The target is a copper chaperone from Marininema.

Target sequence: MAITVLNVKGMSCDHCKASITGALEKISGVDKVTVDIDAGIAIVEHQETISDINILKEAIEEQGYDVEEG

Starting nanobody, numbered sequentially along the chain: EVQLVESGGGLVQPGGSLRLSCAASGVISRYNVMGWFRQAPGKGREFVATHIITESEERTNYADSVKGRFTISRDNAGNSVYLQMNSLRAEDTAVYYCLFYGVNRDDPDGRSLYWGQGTQVTVSS

This is the structural model for those sequences.
């Protein structure tokens, strides 16, 4: 089990939270997503088969947000 | 429920140092995230540093703005996290919040996100 913390810019509403959560949950190997809108973070529990976190970042970027690993 | 208590904030001159502490109470899983975020007046909460422990790794990350100046560390039991802040600048002025992502006592099979109440750091001559 691995944990990745992502800093997501421009996340301001529950619609944003649902979009980011849904995009991340679609990825094979993602077990749990926790989003805090006010802090602008998404915390992802995932299997070690996801060894390149860019897969996670790109899923969020495709929803229209800038993201960095935190 | 996990409770977080920050301490160590204060007033310091530019170039000075402070050490922040955050103690987590309650039942804490071995595998968790502890870290520090900060919020300056009129701004959103901003990432500073995280320390991640999982069964496969132990990892630290820092915001680019604090790399080389700030160091995150933990005690032996992992119940406390520290932030050593060196070479402080006026732009480091903010309320610093402790973050914990780990076992929720009311739901021991899941992890939850907890925040402290914050400690003020002011860097001013």
């Amino acid at each position: 089990m691995a944990i990745t913390v992502l800093n997501v810019k421009g996340m301001s509403c529950d619609h944003c939270k649902a979009s980011i959560t849904g995009a991340l949950e679609k990825i094979s190997g993602v077990d749990k997503v926790t989003v805090d809108i006010d802090a602008g973070i998404a915390i992802v529990e995932h299997q070690e088969t996801i060894s390149d976190i860019n897969i996670l970042k790109e899923a969020i970027e495709e929803q229209g947000y800038d993201v960095e690993e935190g | 429920e996990v409770q977080l208590v920050e301490s160590g904030g204060g007033l310091v001159q530019p170039g000075g140092s402070l050490r922040l502490s955050c103690a987590a109470s309650g039942v804490i899983s071995r595998y968790n995230v502890m870290g520090w975020f900060r919020q300056a007046p009129g701004k959103g909460r901003e990432f500073v540093a995280t320390h991640i422990i999982t069964e496969s790794e132990e990892r630290t990350n820092y915001a680019d703005s604090v790399k080389g100046r700030f160091t995150i560390s933990r005690d032996n039991a992992g119940n406390s996290v520290y932030l050593q802040m060196n070479s402080l600048r006026a732009e480091d002025t903010a309320v610093y919040y402790c973050l914990f992502y780990g076992v929720n006592r009311d739901d021991p099979d899941g992890r939850s996100l907890y925040w402290g109440q914050g400690t003020q750091v002011t860097v001013s001559s």

All structures and binding effects here are computed estimates that await experimental confirmation.

## Step 1: R105K+S112E

Neither R105 nor S112, both in the binder's CDR3, has a steady partner on the target. Should the binder carry R105K+S112E, its affinity is predicted to rise. K105 remains free, but E112 forms a salt bridge with target K32. This charge pairing probably supplies the gain, even though binder R111 loses its bridge to target E45. Both edits enter the baseline, the best design so far.

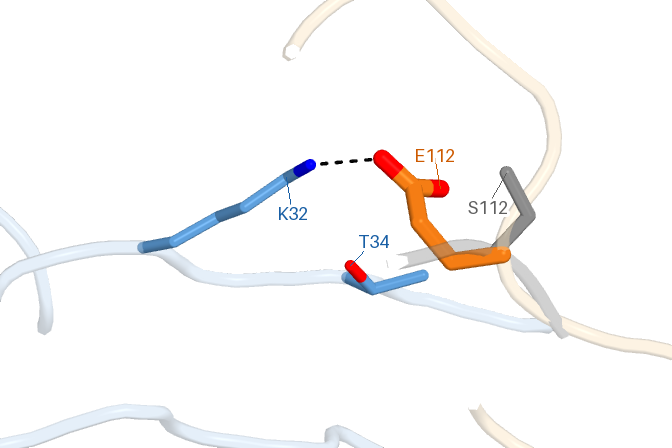
S112E beside target K32 and T34, with the old side chain gray, the new one orange and target residues blue. The close-ups each come from a single predicted structure, whose polar contacts are dashed; the text follows the consensus of the predictions, so the two can differ.

## Step 2: I53S+V103I

In CDR2, I53 makes no lasting contact, while V103 in CDR3 rests on target M1 and E45. Against the baseline, I53S+V103I likely loses on binding. I103 trades target E45 for I3, and binder T54 stops packing against target M1 and A2, perhaps displaced by the added bulk. Edits that fail to improve the baseline, like these, are dropped.

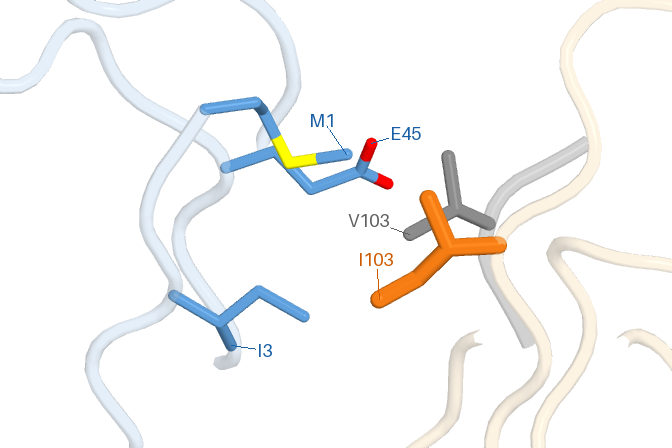
V103I with target M1, I3 and E45.

## Step 3: Y101R+E112Q

CDR3's Y101 hydrogen-bonds to target T34 and E45 and lies against I43, while E112 pairs with target K32. By the model's reckoning, this variant binds more weakly than the baseline. R101 keeps the T34 bond and bridges to E45, but Q112 disengages. Losing either the aromatic ring or the K32 charge pair could explain the decline.

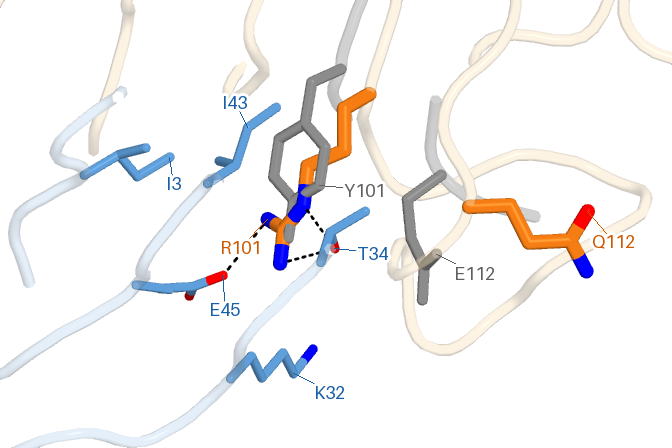
Y101R+E112Q with target K32, T34, I43 and E45.

## Step 4: Y31D+N104D

Y31 in CDR1 and N104 in CDR3 both lack stable target contacts. In the prediction, Y31D+N104D seems to help binding. D31 settles against target M1, while D104 stays free. Binder Y101 also gains target I3, and binder R111 reaches M1 and regains a backbone hydrogen bond to target K32. The shorter residue at 31 may allow closer seating. Both edits join the baseline.

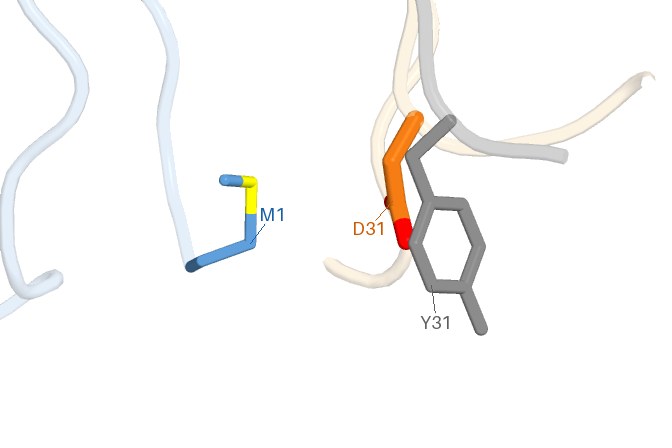
Y31D beside target M1.

## Step 5: T54F+L113S

CDR2's T54 lies along target M1, A2 and I3 and hydrogen-bonds to the M1 backbone; CDR3's L113 touches target D36. Following T54F+L113S, the binder is expected to bind far more weakly. F54 keeps the packing without the bond, binder S56 loses its bonds to target M1 and E48, and S113 only grazes the surface. Disruption of this polar network is a plausible cause.

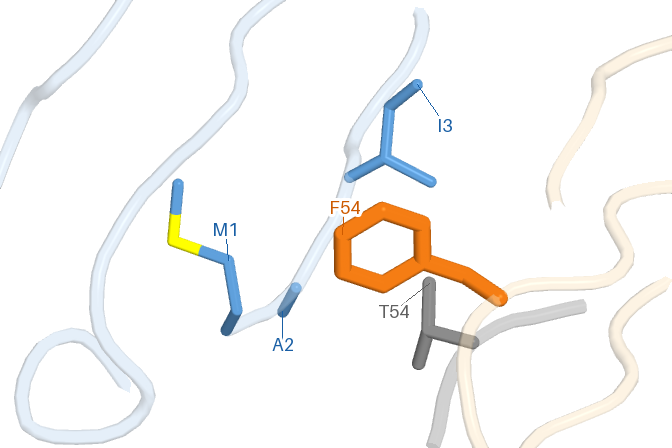
T54F with target M1, A2 and I3.

## Step 6: S56T+P108G

S56 in CDR2 hydrogen-bonds to target E48 and the M1 backbone; P108 in CDR3 has no regular partner. Should the binder carry S56T+P108G, its predicted affinity holds roughly steady. T56 retains only the E48 bond, and G108 stays free. Keeping a hydroxyl for E48 may suffice. The baseline is unchanged.

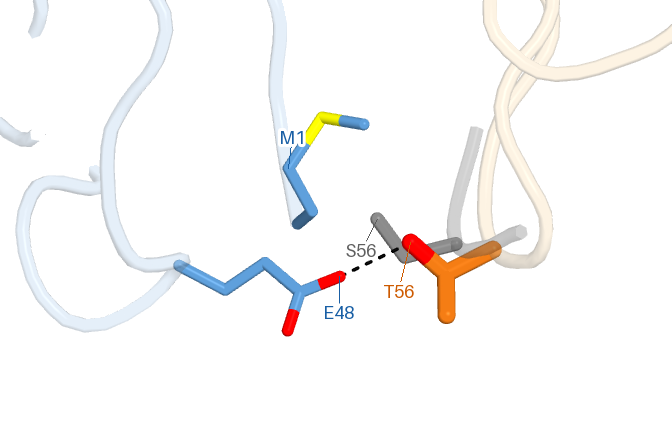
S56T with target M1 and E48.

## Step 7: D31Y+N32V

In CDR1, D31 rests on target M1, and N32 brushes target I3. Against the baseline, D31Y+N32V likely loses heavily on binding. V32 packs against I3, but Y31 leaves M1 and binder Y101 loses I3. This reverses two contacts gained in step 4, suggesting that tyrosine fits poorly at 31, although valine may share the cost.

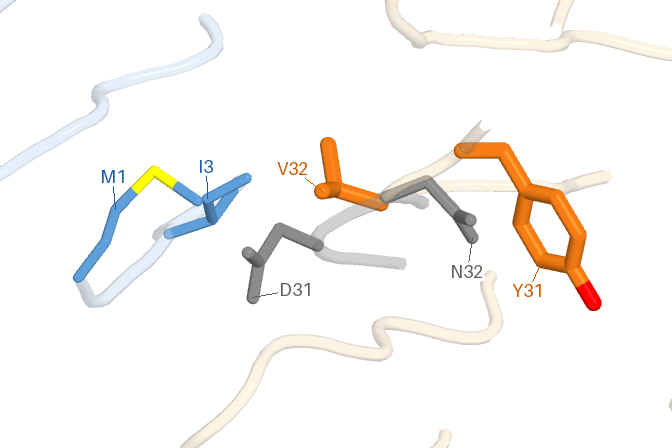
D31Y+N32V with target M1 and I3.

## Step 8: T50S+R111Y

CDR2's T50 touches target G70 and bonds to its backbone. CDR3's R111 contacts target M1 and K32 and forms a salt bridge with E45. By the model's reckoning, the variant is a weaker binder. S50 keeps its bond but sheds the packing, while Y111 preserves arginine's contacts except the bridge. The missing charge may matter, as may the loss of bonds from binder T54 and S56 to M1.

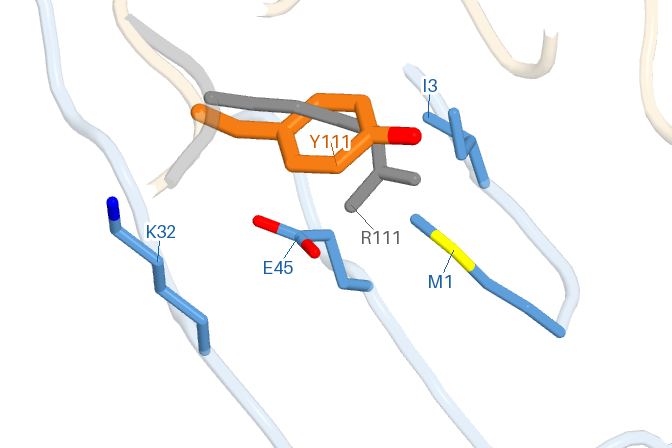
R111Y with target M1, I3, K32 and E45.

## Step 9: Y101E+L113I

Binder Y101 spans target I3, T34, I43 and E45, and L113 meets target D36. As modelled, Y101E+L113I seems to hurt binding. E101 retains only I43, whereas I113 adds target T34, I41 and I43. That extra packing apparently cannot offset losing tyrosine's ring and hydrogen bonds, and the new carboxylate may repel E45.

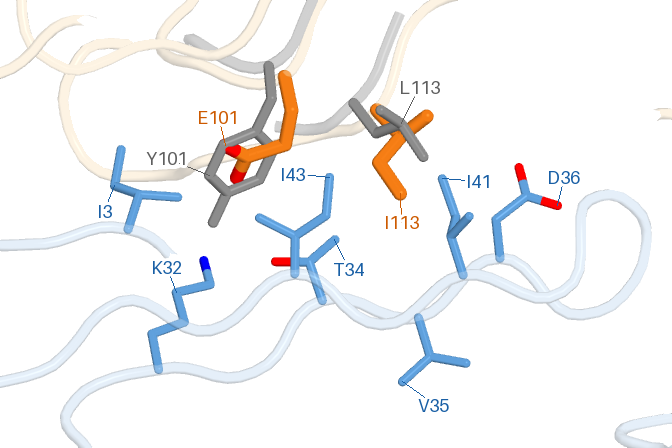
Y101E+L113I with target I3, T34, D36, I41 and I43.

## Step 10: I52W+T54F

In CDR2, I52 skims target I3 and V5, while T54 holds the target's first three residues. Following I52W+T54F, computed binding is much weaker. W52 lies on target A2 and I3, but F54 retains only packing against M1, and binder S56 and R59 lose their hydrogen bonds. Two large rings probably push the loop out of bonding position.

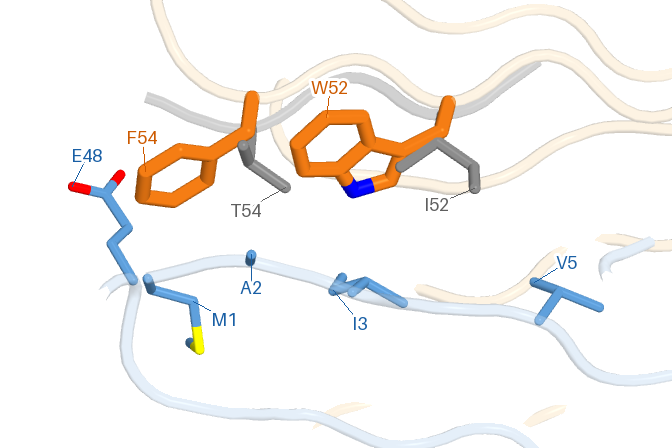
I52W+T54F with target M1, A2, I3, V5 and E48.

## Step 11: D31E+T54I

Binder D31 and T54 both touch target M1, the latter also through a hydrogen bond. Should the binder carry D31E+T54I, its affinity is expected to fall. E31 loses contact, I54 packs without bonding, and binder S56 loses both its bonds. Isoleucine branches like threonine but lacks the hydroxyl, so shape alone may be insufficient; the longer acid could also contribute.

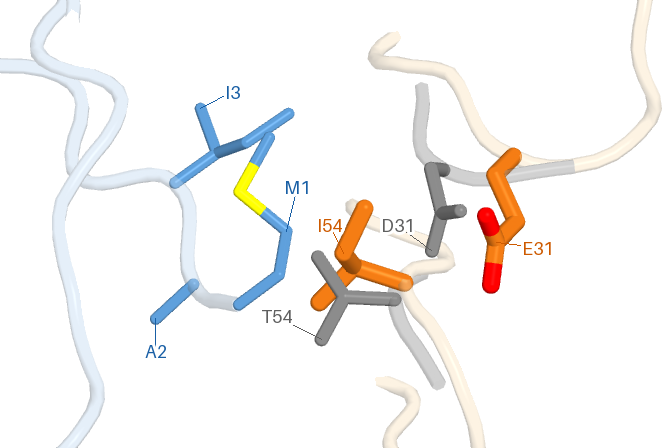
D31E+T54I with target M1, A2 and I3.

## Step 12: D31N+R59K

Binder D31 sits against target M1, while CDR2's R59 bonds to the target I3 backbone and pairs with E69. Against the baseline, D31N+R59K likely ties on binding. N31 keeps M1, and K59 keeps the salt bridge without the backbone bond. Size seems more important than charge at 31, and a positive charge may suffice at 59. Neither edit is retained.

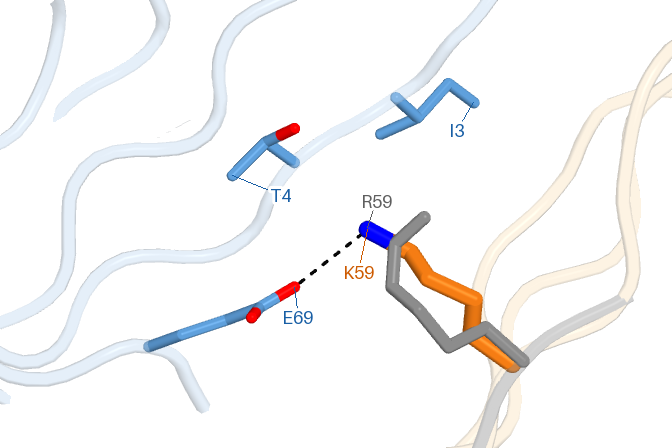
R59K with target I3, T4 and E69.

## Step 13: E57A+R111Y

CDR2's E57 lightly touches target A2 and I3; binder R111 engages target M1, K32 and E45. By the model's reckoning, this variant binds less well than the baseline. A57 has no steady contact, Y111 cannot form the salt bridge, and binder T54 and S56 again lose their M1 bonds. The resemblance to step 8 implicates R111Y, though neither step isolates it.

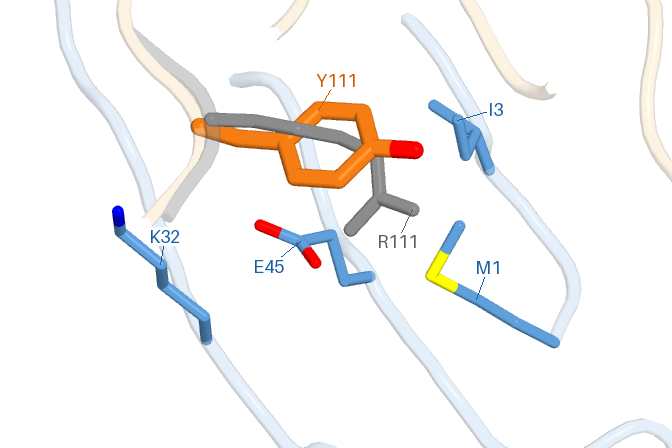
R111Y among target M1, I3, K32 and E45.

## Step 14: T54Y+R111T

Binder T54 bonds to the target M1 backbone, and R111 bridges to target E45. In the prediction, T54Y+R111T seems to hurt binding severely. Y54 packs without bonding, T111 merely grazes target K32, and binder S56 loses both bonds. Tyrosine's hydroxyl probably sits too far out to replace threonine's, while T111 lacks arginine's reach and charge.

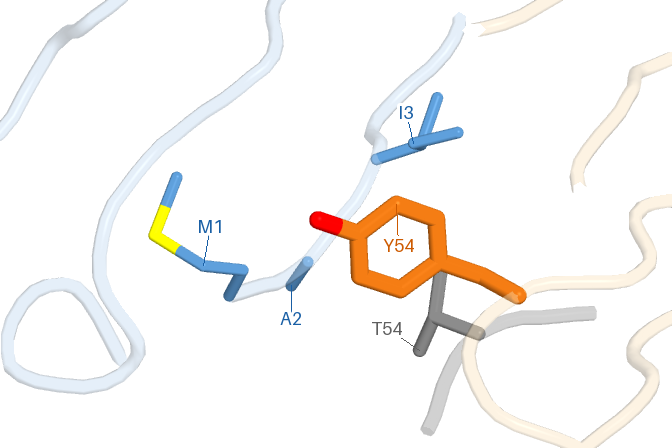
T54Y with target M1, A2 and I3.

## Step 15: Y101W+R111Q

Binder Y101 and R111 converge on target E45, through a hydrogen bond and a salt bridge respectively. Following Y101W+R111Q, the binder is predicted to bind far more weakly. W101 keeps tyrosine's packing and its bond to target T34 but not that to E45, and Q111 disengages. Depriving this acid of both partners likely explains the large loss.

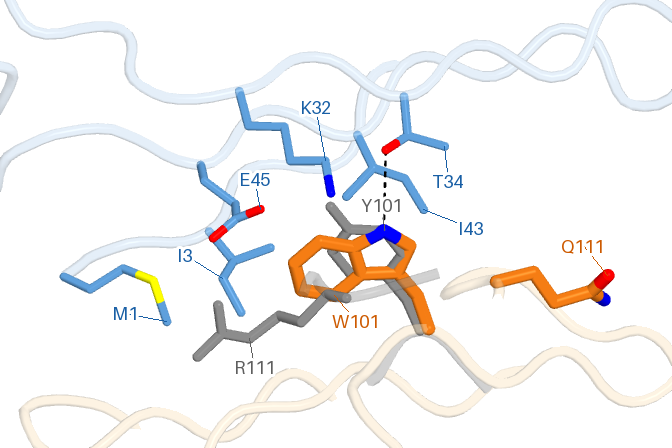
Y101W+R111Q with target M1, K32, T34, I43 and E45.

## Step 16: R59K+L113Q

Binder R59 holds target I3 and E69, and L113 leans on target D36. Should the binder carry R59K+L113Q, its computed affinity falls. K59 keeps both interactions and Q113 adds a hydrogen bond to D36, so the local contacts do not explain the result. The cost may lie elsewhere in CDR3, where Y101 loses target I3 and R111 loses target M1 and K32.

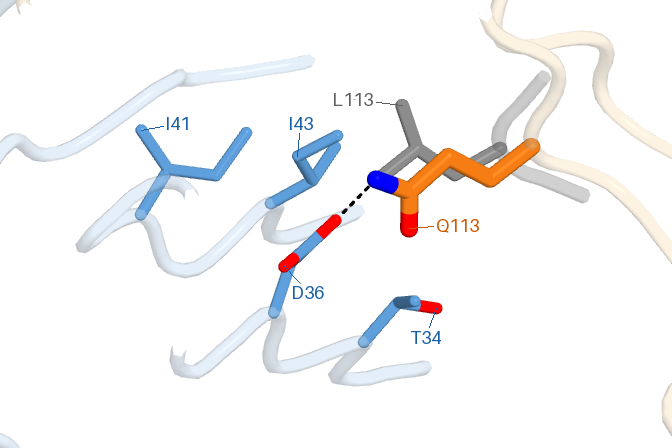
L113Q with target T34, D36, I41 and I43.

## Step 17: Y101W+R111K

Binder Y101 bonds to target T34 and E45, while R111 reaches target M1, K32 and E45. Against the baseline, Y101W+R111K likely loses on binding. W101 again lacks the E45 bond, and K111 keeps the salt bridge but gives up M1 and K32. The loss is smaller than in step 15, suggesting that positive charge at 111 helps.

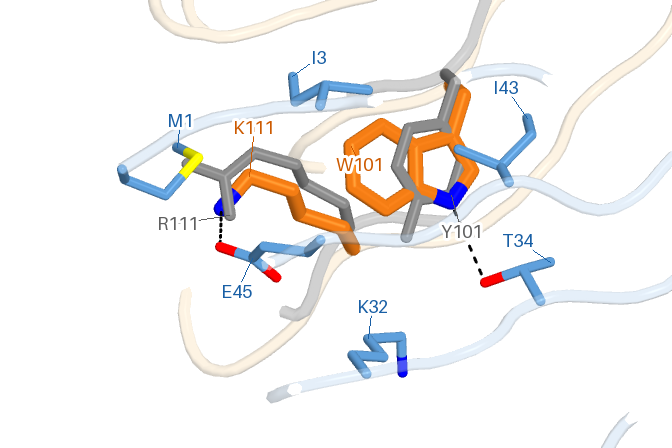
Y101W+R111K with target M1, K32, T34, I43 and E45.

## Step 18: D31F+Y101N

Binder D31 contacts target M1, and Y101 covers target I3, T34, I43 and E45. By the model's reckoning, this variant is a much weaker binder. F31 leaves M1, while N101 retains only I43 and makes neither of tyrosine's hydrogen bonds. Phenylalanine is probably too large for its site and asparagine too short for the other.

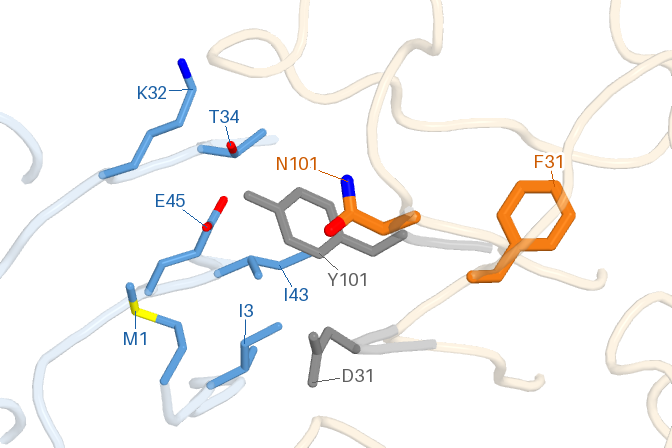
D31F+Y101N with target M1, I3, T34, I43 and E45.

## What the target favors

The best design comes from step 4. It carries Y31D+N104D+R105K+S112E and is predicted to bind far better than the start, with a confidently modelled interface.

Final sequence: EVQLVESGGGLVQPGGSLRLSCAASGVISRDNVMGWFRQAPGKGREFVATHIITESEERTNYADSVKGRFTISRDNAGNSVYLQMNSLRAEDTAVYYCLFYGVDKDDPDGRELYWGQGTQVTVSS

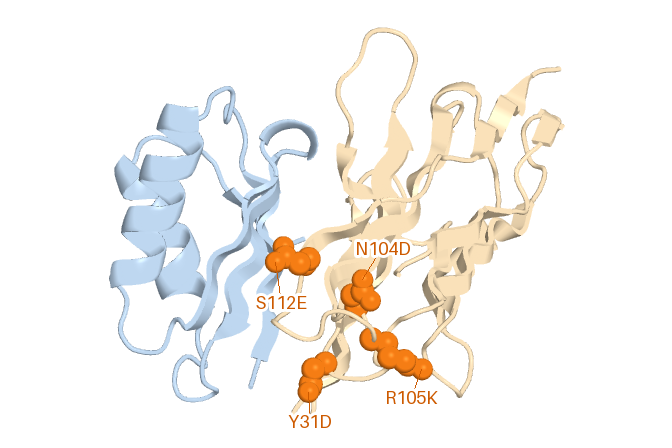
The final complex, with the target pale blue, the binder pale orange and side chains that differ from the start as orange spheres.

Because the edits come in pairs, preferences at single positions are inferences. In CDR3, the predictions favor tyrosine at 101 to cover the target's strands and bond to T34 and E45, arginine at 111 to pair with target E45, and glutamate at 112 opposite target K32. No variant replacing leucine at 113 does better.

Around the target's N-terminus, they favor a short polar residue at binder position 31, aspartate or asparagine, with threonine at 54 and a small hydroxyl side chain at 56. Position 59 suits a positive charge facing target E69. Binder V33, F37, R45, F47, N61 and W115 also line the interface but are untested.

The predictions argue against large side chains at 31 or 54, against removing the charge at 111, and against extra packing gained at the expense of hydrogen bonds to target M1, E45 and E48.